# Antibody Fv mutants against a cytochrome b5 heme-binding domain

One arginine stood out in the site, carried on a target loop and met by both antibody chains. The target was the cytochrome b5 heme-binding domain of human cytochrome b5 domain-containing protein 1. Nothing was assayed; every structure and every effect on binding was a model's prediction.

Target: RRYFTPAEVAQHNRPEDLWVSYLGRVYDLTSLAQEYKGNLLLKPIVEVAGQDISHWFDPKTRDIRKH

Starting Fv: VH: EVQLVESGGGLVQPGGSLRLSCAASGFTIEKSRMNWVRQAPGKGLEWVGEIPGFLSPETTHYAESVKGRFTISRDDSKNSLYLQMNSLKTEDTAVYYCAREGEGLYLFLFGETDEAPWGQGTTVTVSS VL: DIVMTQTPLSLSVTPGQPASISCKSSQSLLLYPDISGLNWVLQKPGQSPQRLIYEASYRASGVPDRFSGSGSGTDFTLKISRVEAEDVGVYYCMQTFKDNTFGQGTKLEIK

The predicted pose of the binder on its target:
């Protein structure tokens, strides 16, 4: 399967089944959520499960070497 | 330094098989979309197939001209990408490149480079 | 299948002059507002391809600012403000929206 609707992404909305979309592509963050279970930095990811997170990162900052 | 190096090209008869390798350095191969692209002698670039990064729920996908005959895989422990080519035809004769497509989310989540190198290519000749 | 059409297929430019290459797709490449799945790739004589522009308008690292990409959806343009001798080669647009497809290529030569 290659393409998923926003409704399909929204069905994956819990720490053990966690998808997000970013700039029109879908990412399964489940393994990340399980690997860092109990980590305080994981909390923002769990809170946006099943959602579009494109507003989190400005695509114009992809060249991180400029920092 | 971000680099891709292909190997495994050679001369093979029609109907034969060949496995190409692509060794990556300077980035983690599973944290990007990886592509195989080929170029027949005197021709333009032709996409062969793509393996998505490890966070993608998508599956590996292929150009119609190679579907069912070619298989892309990666070995994360060797940081390497592979192209298994079966049932080769003369029209598969080309220089084969591996190429990285960076995705911003891997950069933002893991600090993975956004560079998108191409390898030097490896030549496959399918001839009687 | 998404068809990518480049014009012109060949371009001969006096050094120091601008150049413009058009790429049109048979369907929209829009992934997200203001984000199109469109790259520009240069293959210099005897070399492997190299990425110049990604997502229609972002220059890859190390690419001179005389290269610029523009467009959204179906119509895209690569511009070189002042062509230099090192710019010779074949320019490809490549869609990355679905199953990656290349245009036919535009050969740039110095006259």
């Amino acid at each position: 399967r290659r393409y998923f609707t926003p409704a399909e992404v929204a069905q994956h909305n819990r720490p053990e089944d966690l998808w997000v979309s970013y700039l029109g592509r879908v990412y399964d963050l489940t393994s990340l959520a399980q690997e860092y279970k109990g980590n305080l930095l994981l909390k923002p990811i769990v809170e946006v499960a099943g959602q579009d997170i494109s507003h989190w990162f400005d695509p114009k900052t992809r060249d991180i070497r400029k920092h | 330094e971000v680099q891709l190096v292909e190997s495994g090209g050679g001369l093979v008869q029609p109907g034969g098989s060949l496995r190409l390798s692509c060794a990556a350095s300077g980035f983690t191969i599973e944290k990007s979309r990886m592509n195989w692209v080929r170029q027949a002698p005197g021709k333009g670039l032709e996409w062969v197939g793509e393996i998505p990064g490890f966070l993608s729920p998508e599956t590996t996908h292929y150009a119609e001209s190679v579907k069912g005959r070619f298989t892309i895989s990666r070995d994360d422990s060797k940081n390497s990408l592979y192209l298994q080519m079966n049932s080769l035809k003369t029209e598969d004769t080309a220089v084969y490149y591996c190429a990285r497509e960076g995705e911003g989310l891997y950069l933002f989540l893991f600090g993975e480079t956004d560079e998108a190198p191409w390898g030097q290519g490896t030549t496959v000749t399918v001839s009687s | 299948d998404i068809v990518m059409t480049q014009t012109p297929l060949s371009l001969s430019v006096t050094p120091g002059q601008p150049a413009s290459i058009s790429c049109k797709s048979s369907q929209s490449l829009l992934l997200y507002p203001d984000i199109s799945g469109l790259n520009w790739v240069l293959q210099k004589p005897g070399q492997s391809p190299q990425r110049l522009i990604y997502e229609a308008s972002y220059r890859a690292s190390g690419v001179p600012d005389r290269f610029s990409g523009s467009g959204s959806g179906t119509d895209f343009t690569l511009k070189i403000s002042r062509v230099e001798a090192e710019d010779v080669g074949v320019y490809y647009c490549m869609q990355t929206f679905k199953d990656n497809t290349f245009g036919q290529g535009t050969k740039l030569e110095i006259k």

Binder residues are labelled HC (heavy chain) or LC (light chain), and unlabelled residues belong to the target. Numbering is sequential along each chain.

At the start, that arginine, Arg62, formed salt bridges with HC Asp114 and LC Glu55. CDR-H2 lay along the target strand from Val26 to Asp28, while CDR-H3 covered Tyr22, Tyr27 and Phe57. This design was the first running best.

## Mutant 1: HC Tyr106 to Met

The interface with HC Tyr106 to Met was predicted to be worse than that of the running best. Both side chains rested on Tyr27 from CDR-H3, but HC Leu55 lost its packing against Tyr27 and Leu29. In this background, the rigid ring may have supported the surrounding contacts better than flexible methionine.

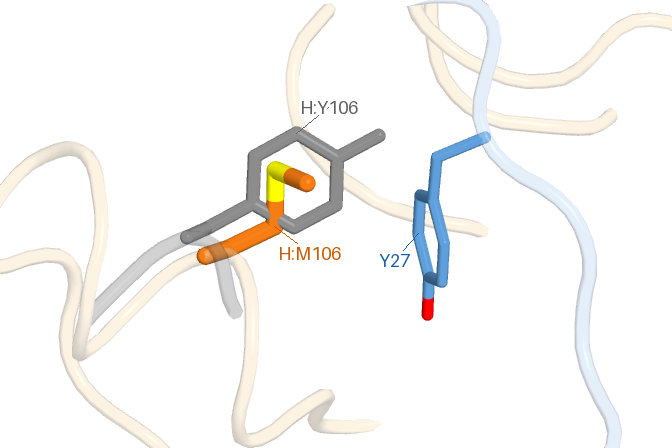
HC Tyr106 to Met beside target Tyr27, with the old side chain gray, the new one orange and the target blue. Only one of the repeated predictions is pictured each time, with dashes for its possible hydrogen bonds; only those that persist from model to model count as bonds in the text.

## Mutant 2: HC Leu55 to Tyr

Introducing HC Leu55 to Tyr lowered the predicted affinity. This CDR-H2 residue kept its backbone hydrogen bond with Asp28 and its contact with Leu29, but left Tyr27. A broad, flat ring probably fitted beside the strand less well than a branched aliphatic group.

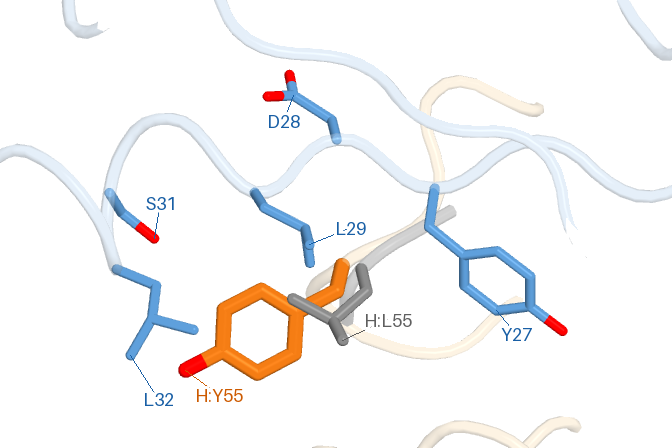
HC Leu55 to Tyr near target Tyr27, Asp28 and Leu29.

## Mutant 3: HC Glu58 to Trp, HC Thr59 to Gln, LC Phe97 to Ala

These three mutations left modelled binding about flat against the running best. In CDR-H2, HC Trp58 leaned on Arg2 as glutamate had, while HC Gln59 lost threonine's hydrogen bonds to Arg1. In CDR-L3, LC Ala97 gained a backbone hydrogen bond to Tyr3. The pose shifted, and gains may have offset losses.

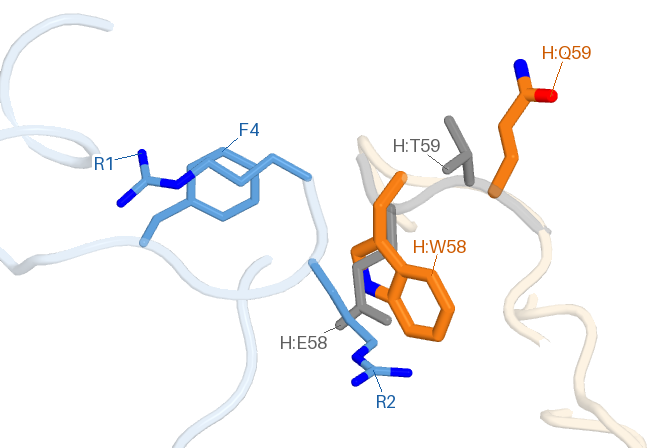
HC Glu58 to Trp and HC Thr59 to Gln near target Arg1, Arg2 and Phe4.

## Mutant 4: HC Phe108 to Met, LC Tyr32 to Leu, LC Asp99 to Trp

According to the structural model, this set sharply decreased binding. In CDR-H3, HC Met108 kept Phe57 but exchanged Tyr22 and Thr61 for Trp56. In CDR-L1, LC Leu32 lost Leu23 and the hydrogen bond to Asp52. In CDR-L3, LC Trp99 traded a salt bridge with Arg2 for contacts with Arg1 and Tyr3. No single mutation could be blamed.

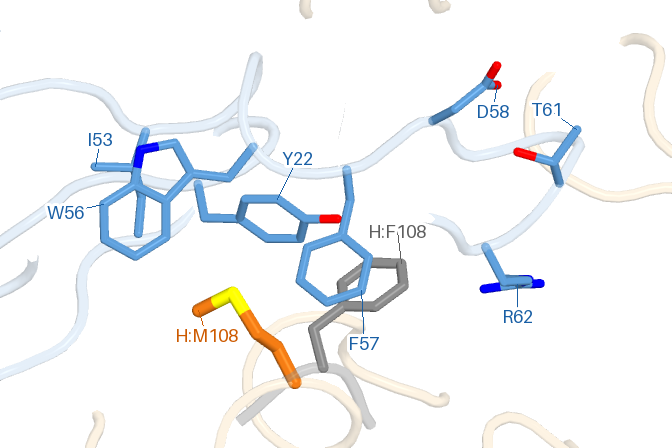
HC Phe108 to Met among target Tyr22, Trp56, Phe57 and Thr61.

## Mutant 5: HC Pro57 to Val

With HC Pro57 to Val, the binder was predicted to be tighter than the running best. Valine kept this CDR-H2 position's packing against Phe4, Trp19, Val26 and Tyr27, reached Asp28, and added a backbone-to-backbone hydrogen bond with Val26. Proline has no amide hydrogen to donate, so replacing it plausibly let the loop pair more fully with the target strand. This mutant became the running best.

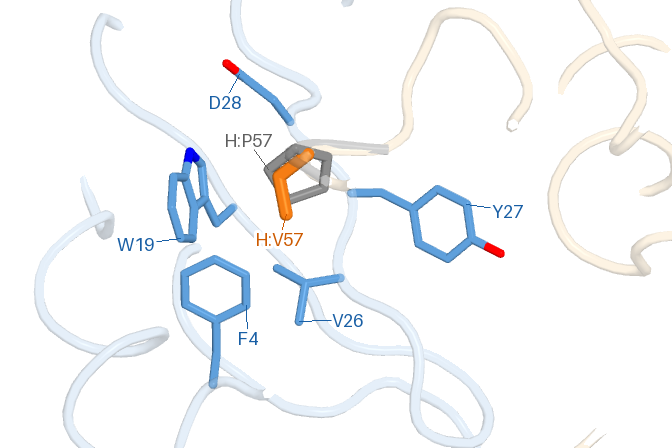
HC Pro57 to Val against target Phe4, Trp19, Val26, Tyr27 and Asp28.

## Mutant 6: HC Leu105 to Ile, LC Leu31 to Ala, LC Tyr32 to Arg

The computed interface for this trio was roughly equal to that of the running best. HC Ile105 in CDR-H3 kept Tyr27 and added Tyr22. Both CDR-L1 residues left Leu23: LC Ala31 met Tyr3, and LC Arg32 exchanged Ser54 and His55 for a hydrogen bond to Ser21 and a salt bridge with Asp52. Polar contacts may have made up for lost packing.

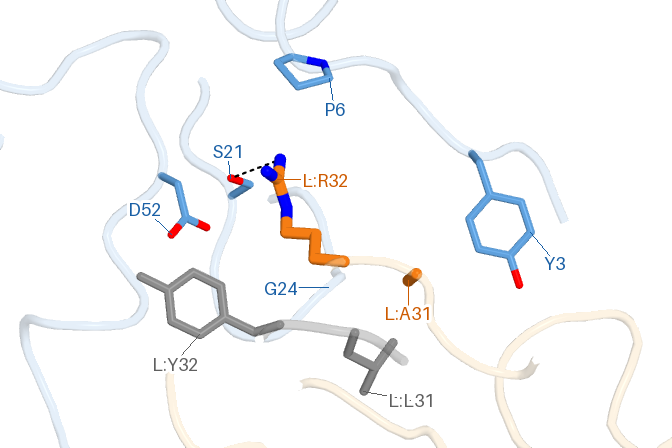
LC Tyr32 to Arg and LC Leu31 to Ala near target Tyr3, Ser21 and Asp52, with the old binder overlaid on the new pose.

## Mutant 7: HC Arg33 to Asn, LC Tyr58 to Asn, LC Lys98 to Asp

With these mutations, predicted binding stayed about level. HC Asn33 removed a CDR-H1 positive charge from beside Arg25, and LC Asp98 in CDR-L3 hydrogen-bonded to Tyr3. In CDR-L2, however, LC Asn58 only grazed Pro59 and Lys60, where tyrosine had packed. That loss possibly cancelled any relief of repulsion.

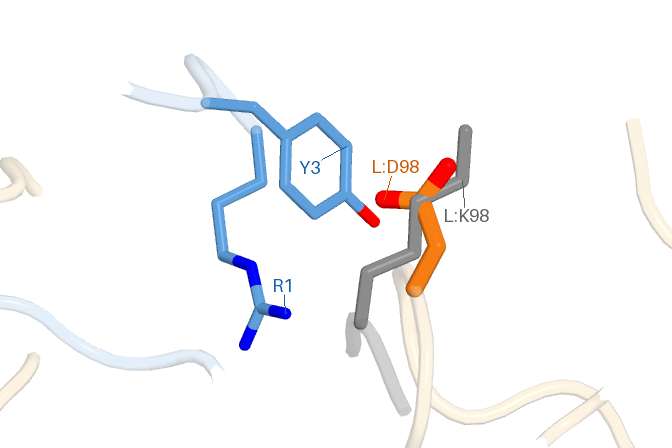
LC Lys98 to Asp near target Arg1 and Tyr3.

## Mutant 8: HC Leu55 to Gly

In the model, HC Leu55 to Gly greatly decreased binding. The backbone hydrogen bond with Asp28 survived, but no side chain remained to cover Leu29, and HC Phe110 came away from Leu32. The hydrogen bond alone seemed insufficient: glycine buries little nonpolar surface and may also have loosened the loop.

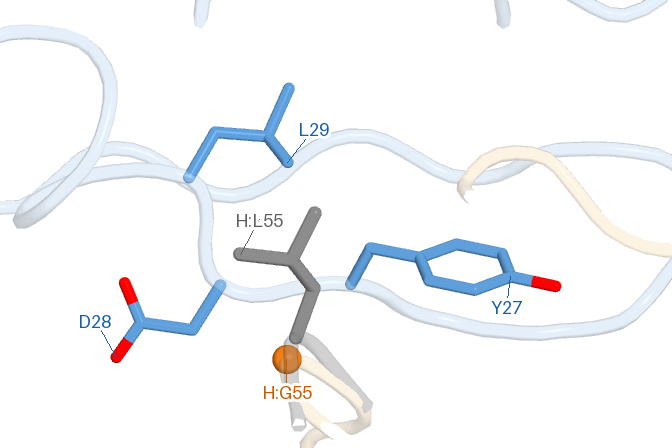
HC Leu55 to Gly beside target Tyr27, Asp28 and Leu29.

## Mutant 9: HC Arg33 to Trp, HC Gly104 to Ala, HC Leu107 to Lys

This triple mutant was expected to bind more tightly than the running best. HC Trp33 lay against Arg25 without arginine's like charge. In CDR-H3, HC Ala104 set a methyl group against Tyr22, Phe57 and Arg62, where glycine had made little contact. HC Lys107 gave up leucine's packing on Phe57 and Arg62 for a salt bridge with Asp63 and a hydrogen bond to the Thr61 backbone. Each could have helped, and all three were carried forward.

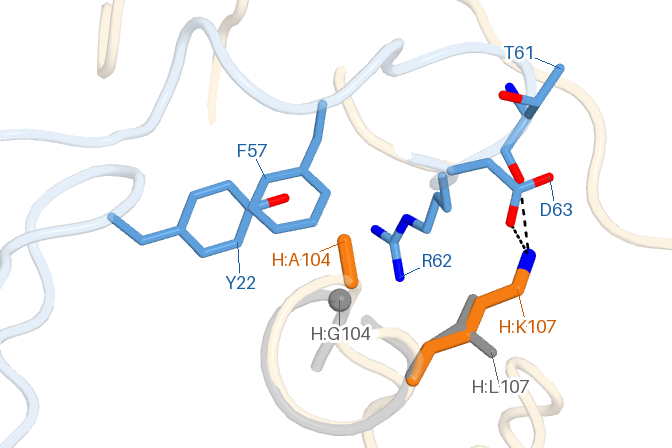
HC Leu107 to Lys and HC Gly104 to Ala among target Tyr22, Phe57, Thr61, Arg62 and Asp63.

## Mutant 10: LC Lys98 to Asp

The predicted interface with LC Lys98 to Asp roughly matched that of the running best. Lysine had only brushed Arg1, whereas aspartate packed against Tyr3 and hydrogen-bonded to it. The new bond perhaps only repaid the cost of shedding water.

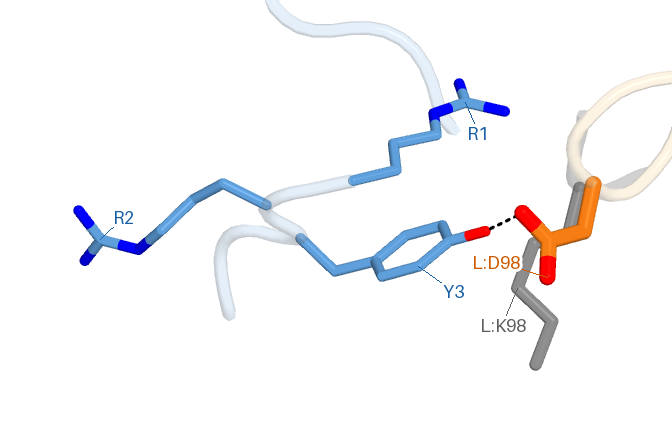
LC Lys98 to Asp beside target Arg1, Arg2 and Tyr3.

## Mutant 11: HC Leu55 to Ile

Introducing HC Leu55 to Ile kept the modelled affinity about the same. The backbone bond with Asp28 held, and packing moved from Leu29 to Tyr27. Taken with tyrosine and glycine, this suggested a preference for a medium-sized aliphatic side chain.

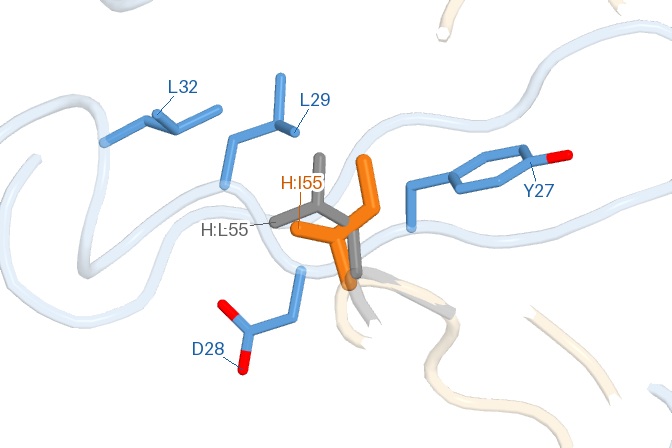
HC Leu55 to Ile near target Tyr27, Asp28, Leu29 and Leu32.

## Mutant 12: HC Asp114 to Leu

HC Asp114 to Leu moved predicted binding up against the running best. This CDR-H3 residue lost its salt bridge with Arg62 but still packed against it. No new contact explained the gain. Leucine may have suited the aliphatic stretch of the arginine while avoiding the cost of partly burying a carboxylate. The mutation was carried forward.

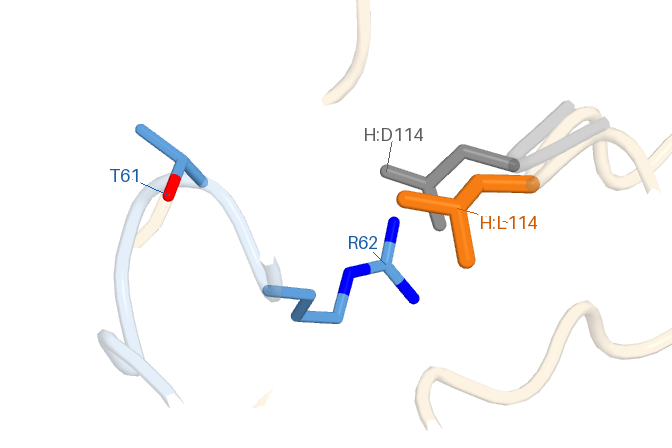
HC Asp114 to Leu beside target Thr61 and Arg62.

## Mutant 13: HC Val57 to Tyr

According to the model, HC Val57 to Tyr left binding essentially unaffected. Tyrosine lost Tyr27 and Asp28 but kept Phe4, Trp19 and Val26, including the backbone hydrogen bond. That bond, shared with valine and absent with proline, appeared to matter more than side-chain size.

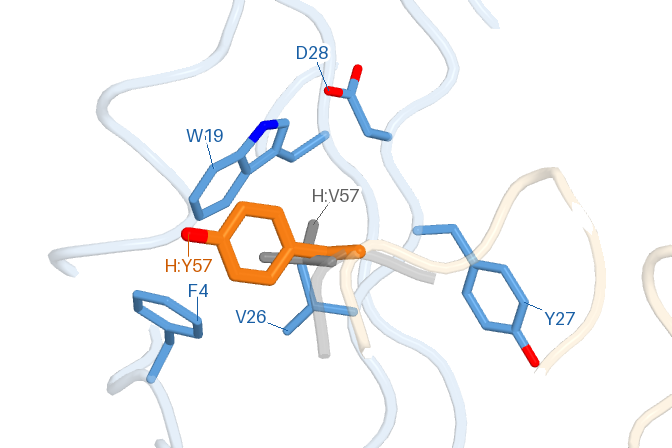
HC Val57 to Tyr against target Phe4, Trp19 and Val26.

## Mutant 14: HC Trp33 to Asn

With HC Trp33 to Asn, the binder was predicted to be on par with the running best. Asparagine still touched Arg25, which gained a salt bridge with HC Glu50. The large indole therefore seemed dispensable.

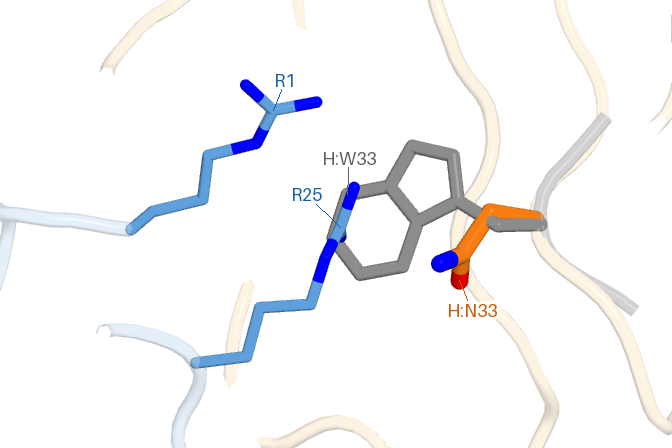
HC Trp33 to Asn near target Arg1 and Arg25.

## Mutant 15: HC Trp33 to Asn, HC Tyr106 to Met, LC Tyr58 to Asn

The modelled interface for this combination was about as good as that of the running best. HC Asn33 stayed on Arg25, and LC Asn58 hydrogen-bonded to Lys60 and the Pro59 backbone, where tyrosine had only packed. HC Met106 rested on Tyr27, which HC Tyr106 by now scarcely reached. That may be why methionine, unfavorable in mutant 1, was tolerated here, although its partners could have compensated.

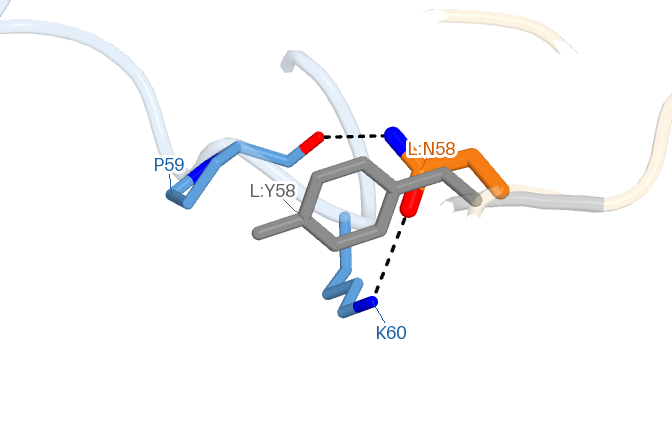
LC Tyr58 to Asn beside target Pro59 and Lys60.

## Mutant 16: HC Lys31 to Arg, HC Phe108 to Leu, HC Leu114 to Asp

Introducing these three mutations lowered the computed affinity. HC Arg31 in CDR-H1, like lysine, made no lasting target contact. HC Leu108 kept phenylalanine's contacts with Trp56, Phe57 and Ile64. HC Asp114 only skimmed Thr61 and Arg62, without regaining its salt bridge. Undoing mutant 12 was a plausible cause, though losing the aromatic ring may have contributed.

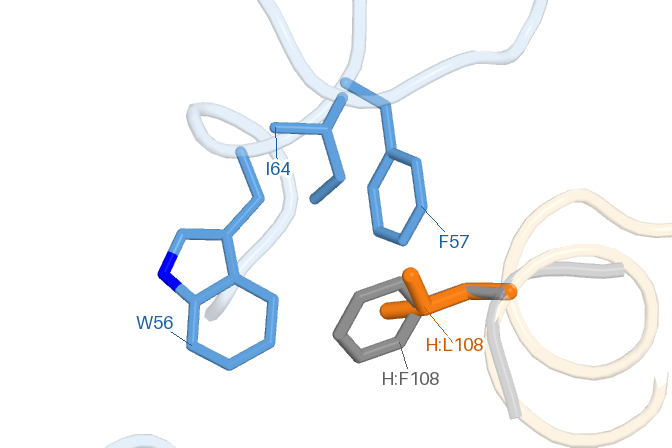
HC Phe108 to Leu against target Trp56, Phe57 and Ile64.

## Mutant 17: LC Tyr32 to His

LC Tyr32 to His left expected binding about flat. The smaller ring kept Ser54 but lost Leu23 and His55, while HC Glu50 and HC His61 picked up Arg2. As in mutant 6, tyrosine did not seem essential here.

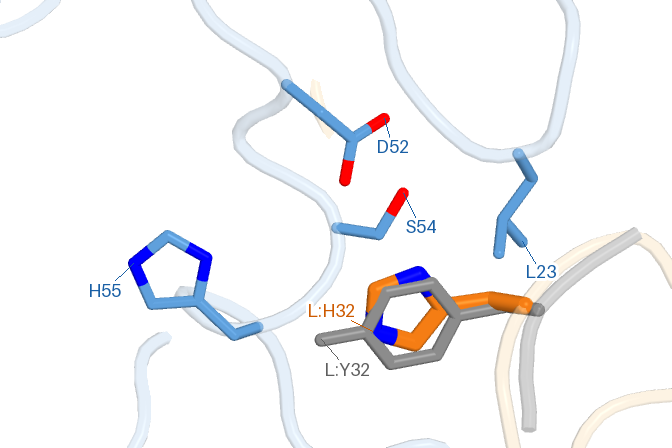
LC Tyr32 to His near target Leu23, Asp52, Ser54 and His55.

## Mutant 18: HC Trp33 to Ser

In the structural model, HC Trp33 to Ser made little difference to binding. Serine replaced packing on Arg25 with a hydrogen bond, and HC Glu50 again paired with that arginine. Uncharged residues of very different sizes thus appeared to serve about equally.

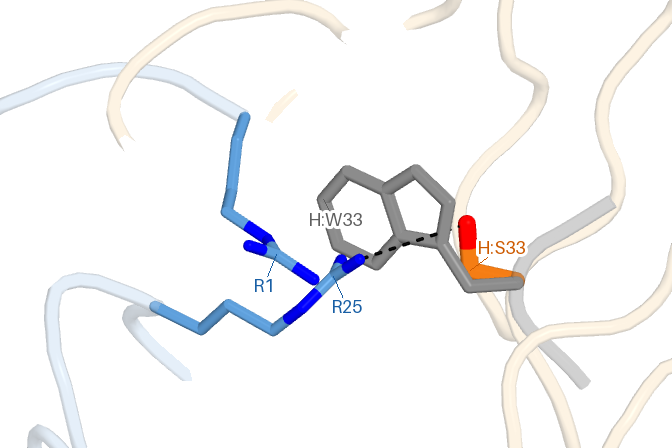
HC Trp33 to Ser near target Arg1 and Arg25.

## Mutant 19: LC Lys98 to Asp

LC Lys98 to Asp, now alongside HC Leu114, gave a binder predicted to be on par with the running best. A glancing contact with Arg1 gave way to packing and hydrogen bonds with Tyr3. Extra contacts at this end of the target again seemed to add little.

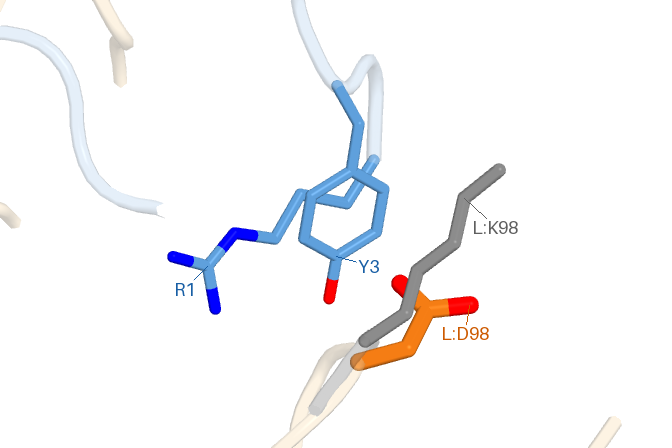
LC Lys98 to Asp beside target Arg1 and Tyr3.

## The final design

Mutant 12 was the overall best, predicted to bind far better than the start, with a confidently modelled interface. It carried HC Arg33 to Trp, HC Pro57 to Val, HC Gly104 to Ala, HC Leu107 to Lys and HC Asp114 to Leu.

Final Fv: VH: EVQLVESGGGLVQPGGSLRLSCAASGFTIEKSWMNWVRQAPGKGLEWVGEIPGFLSVETTHYAESVKGRFTISRDDSKNSLYLQMNSLKTEDTAVYYCAREGEALYKFLFGETLEAPWGQGTTVTVSS VL: DIVMTQTPLSLSVTPGQPASISCKSSQSLLLYPDISGLNWVLQKPGQSPQRLIYEASYRASGVPDRFSGSGSGTDFTLKISRVEAEDVGVYYCMQTFKDNTFGQGTKLEIK

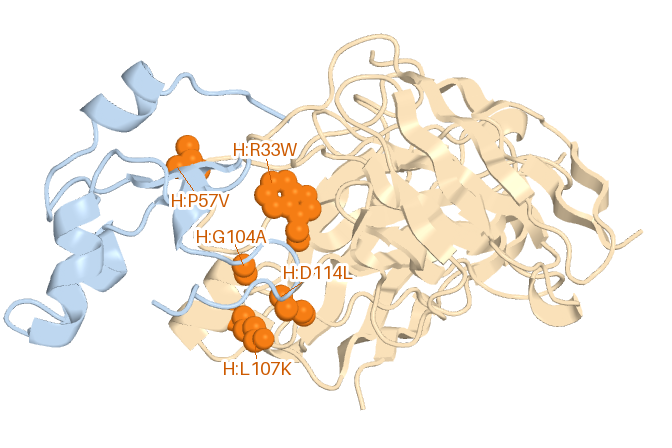
The whole final complex, with the target pale blue, the binder pale orange and the side chains that differ from the start as orange spheres.

## What this target wanted from a binder

The predictions favored a CDR-H2 backbone paired with target Val26 and Asp28. This went with leucine or isoleucine at HC 55 and, at HC 57, a residue such as valine or tyrosine that offered a backbone amide and covered Phe4 and Trp19.

In CDR-H3, they favored leucine over aspartate at HC 114, against Arg62. HC Ala104 against Tyr22 and Phe57, HC Lys107 opposite Asp63, and an uncharged HC 33 beside Arg25 were favored as a group. The final interface also placed HC Glu101 and HC Glu103 on Arg25 and HC Phe108 on Trp56, Phe57 and Ile64, though none of these was varied alone. The light chain covered Leu23, Pro59 and Lys60, and no mutant that altered it improved predicted binding.

The predictions argued against glycine or tyrosine at HC 55 and proline at HC 57. Less firmly, they argued against a positive charge beside Arg25 and against replacing the rings at HC 106 and HC 108. Added polar contacts with Arg1, Arg2 and Tyr3 brought no evident gain in the model.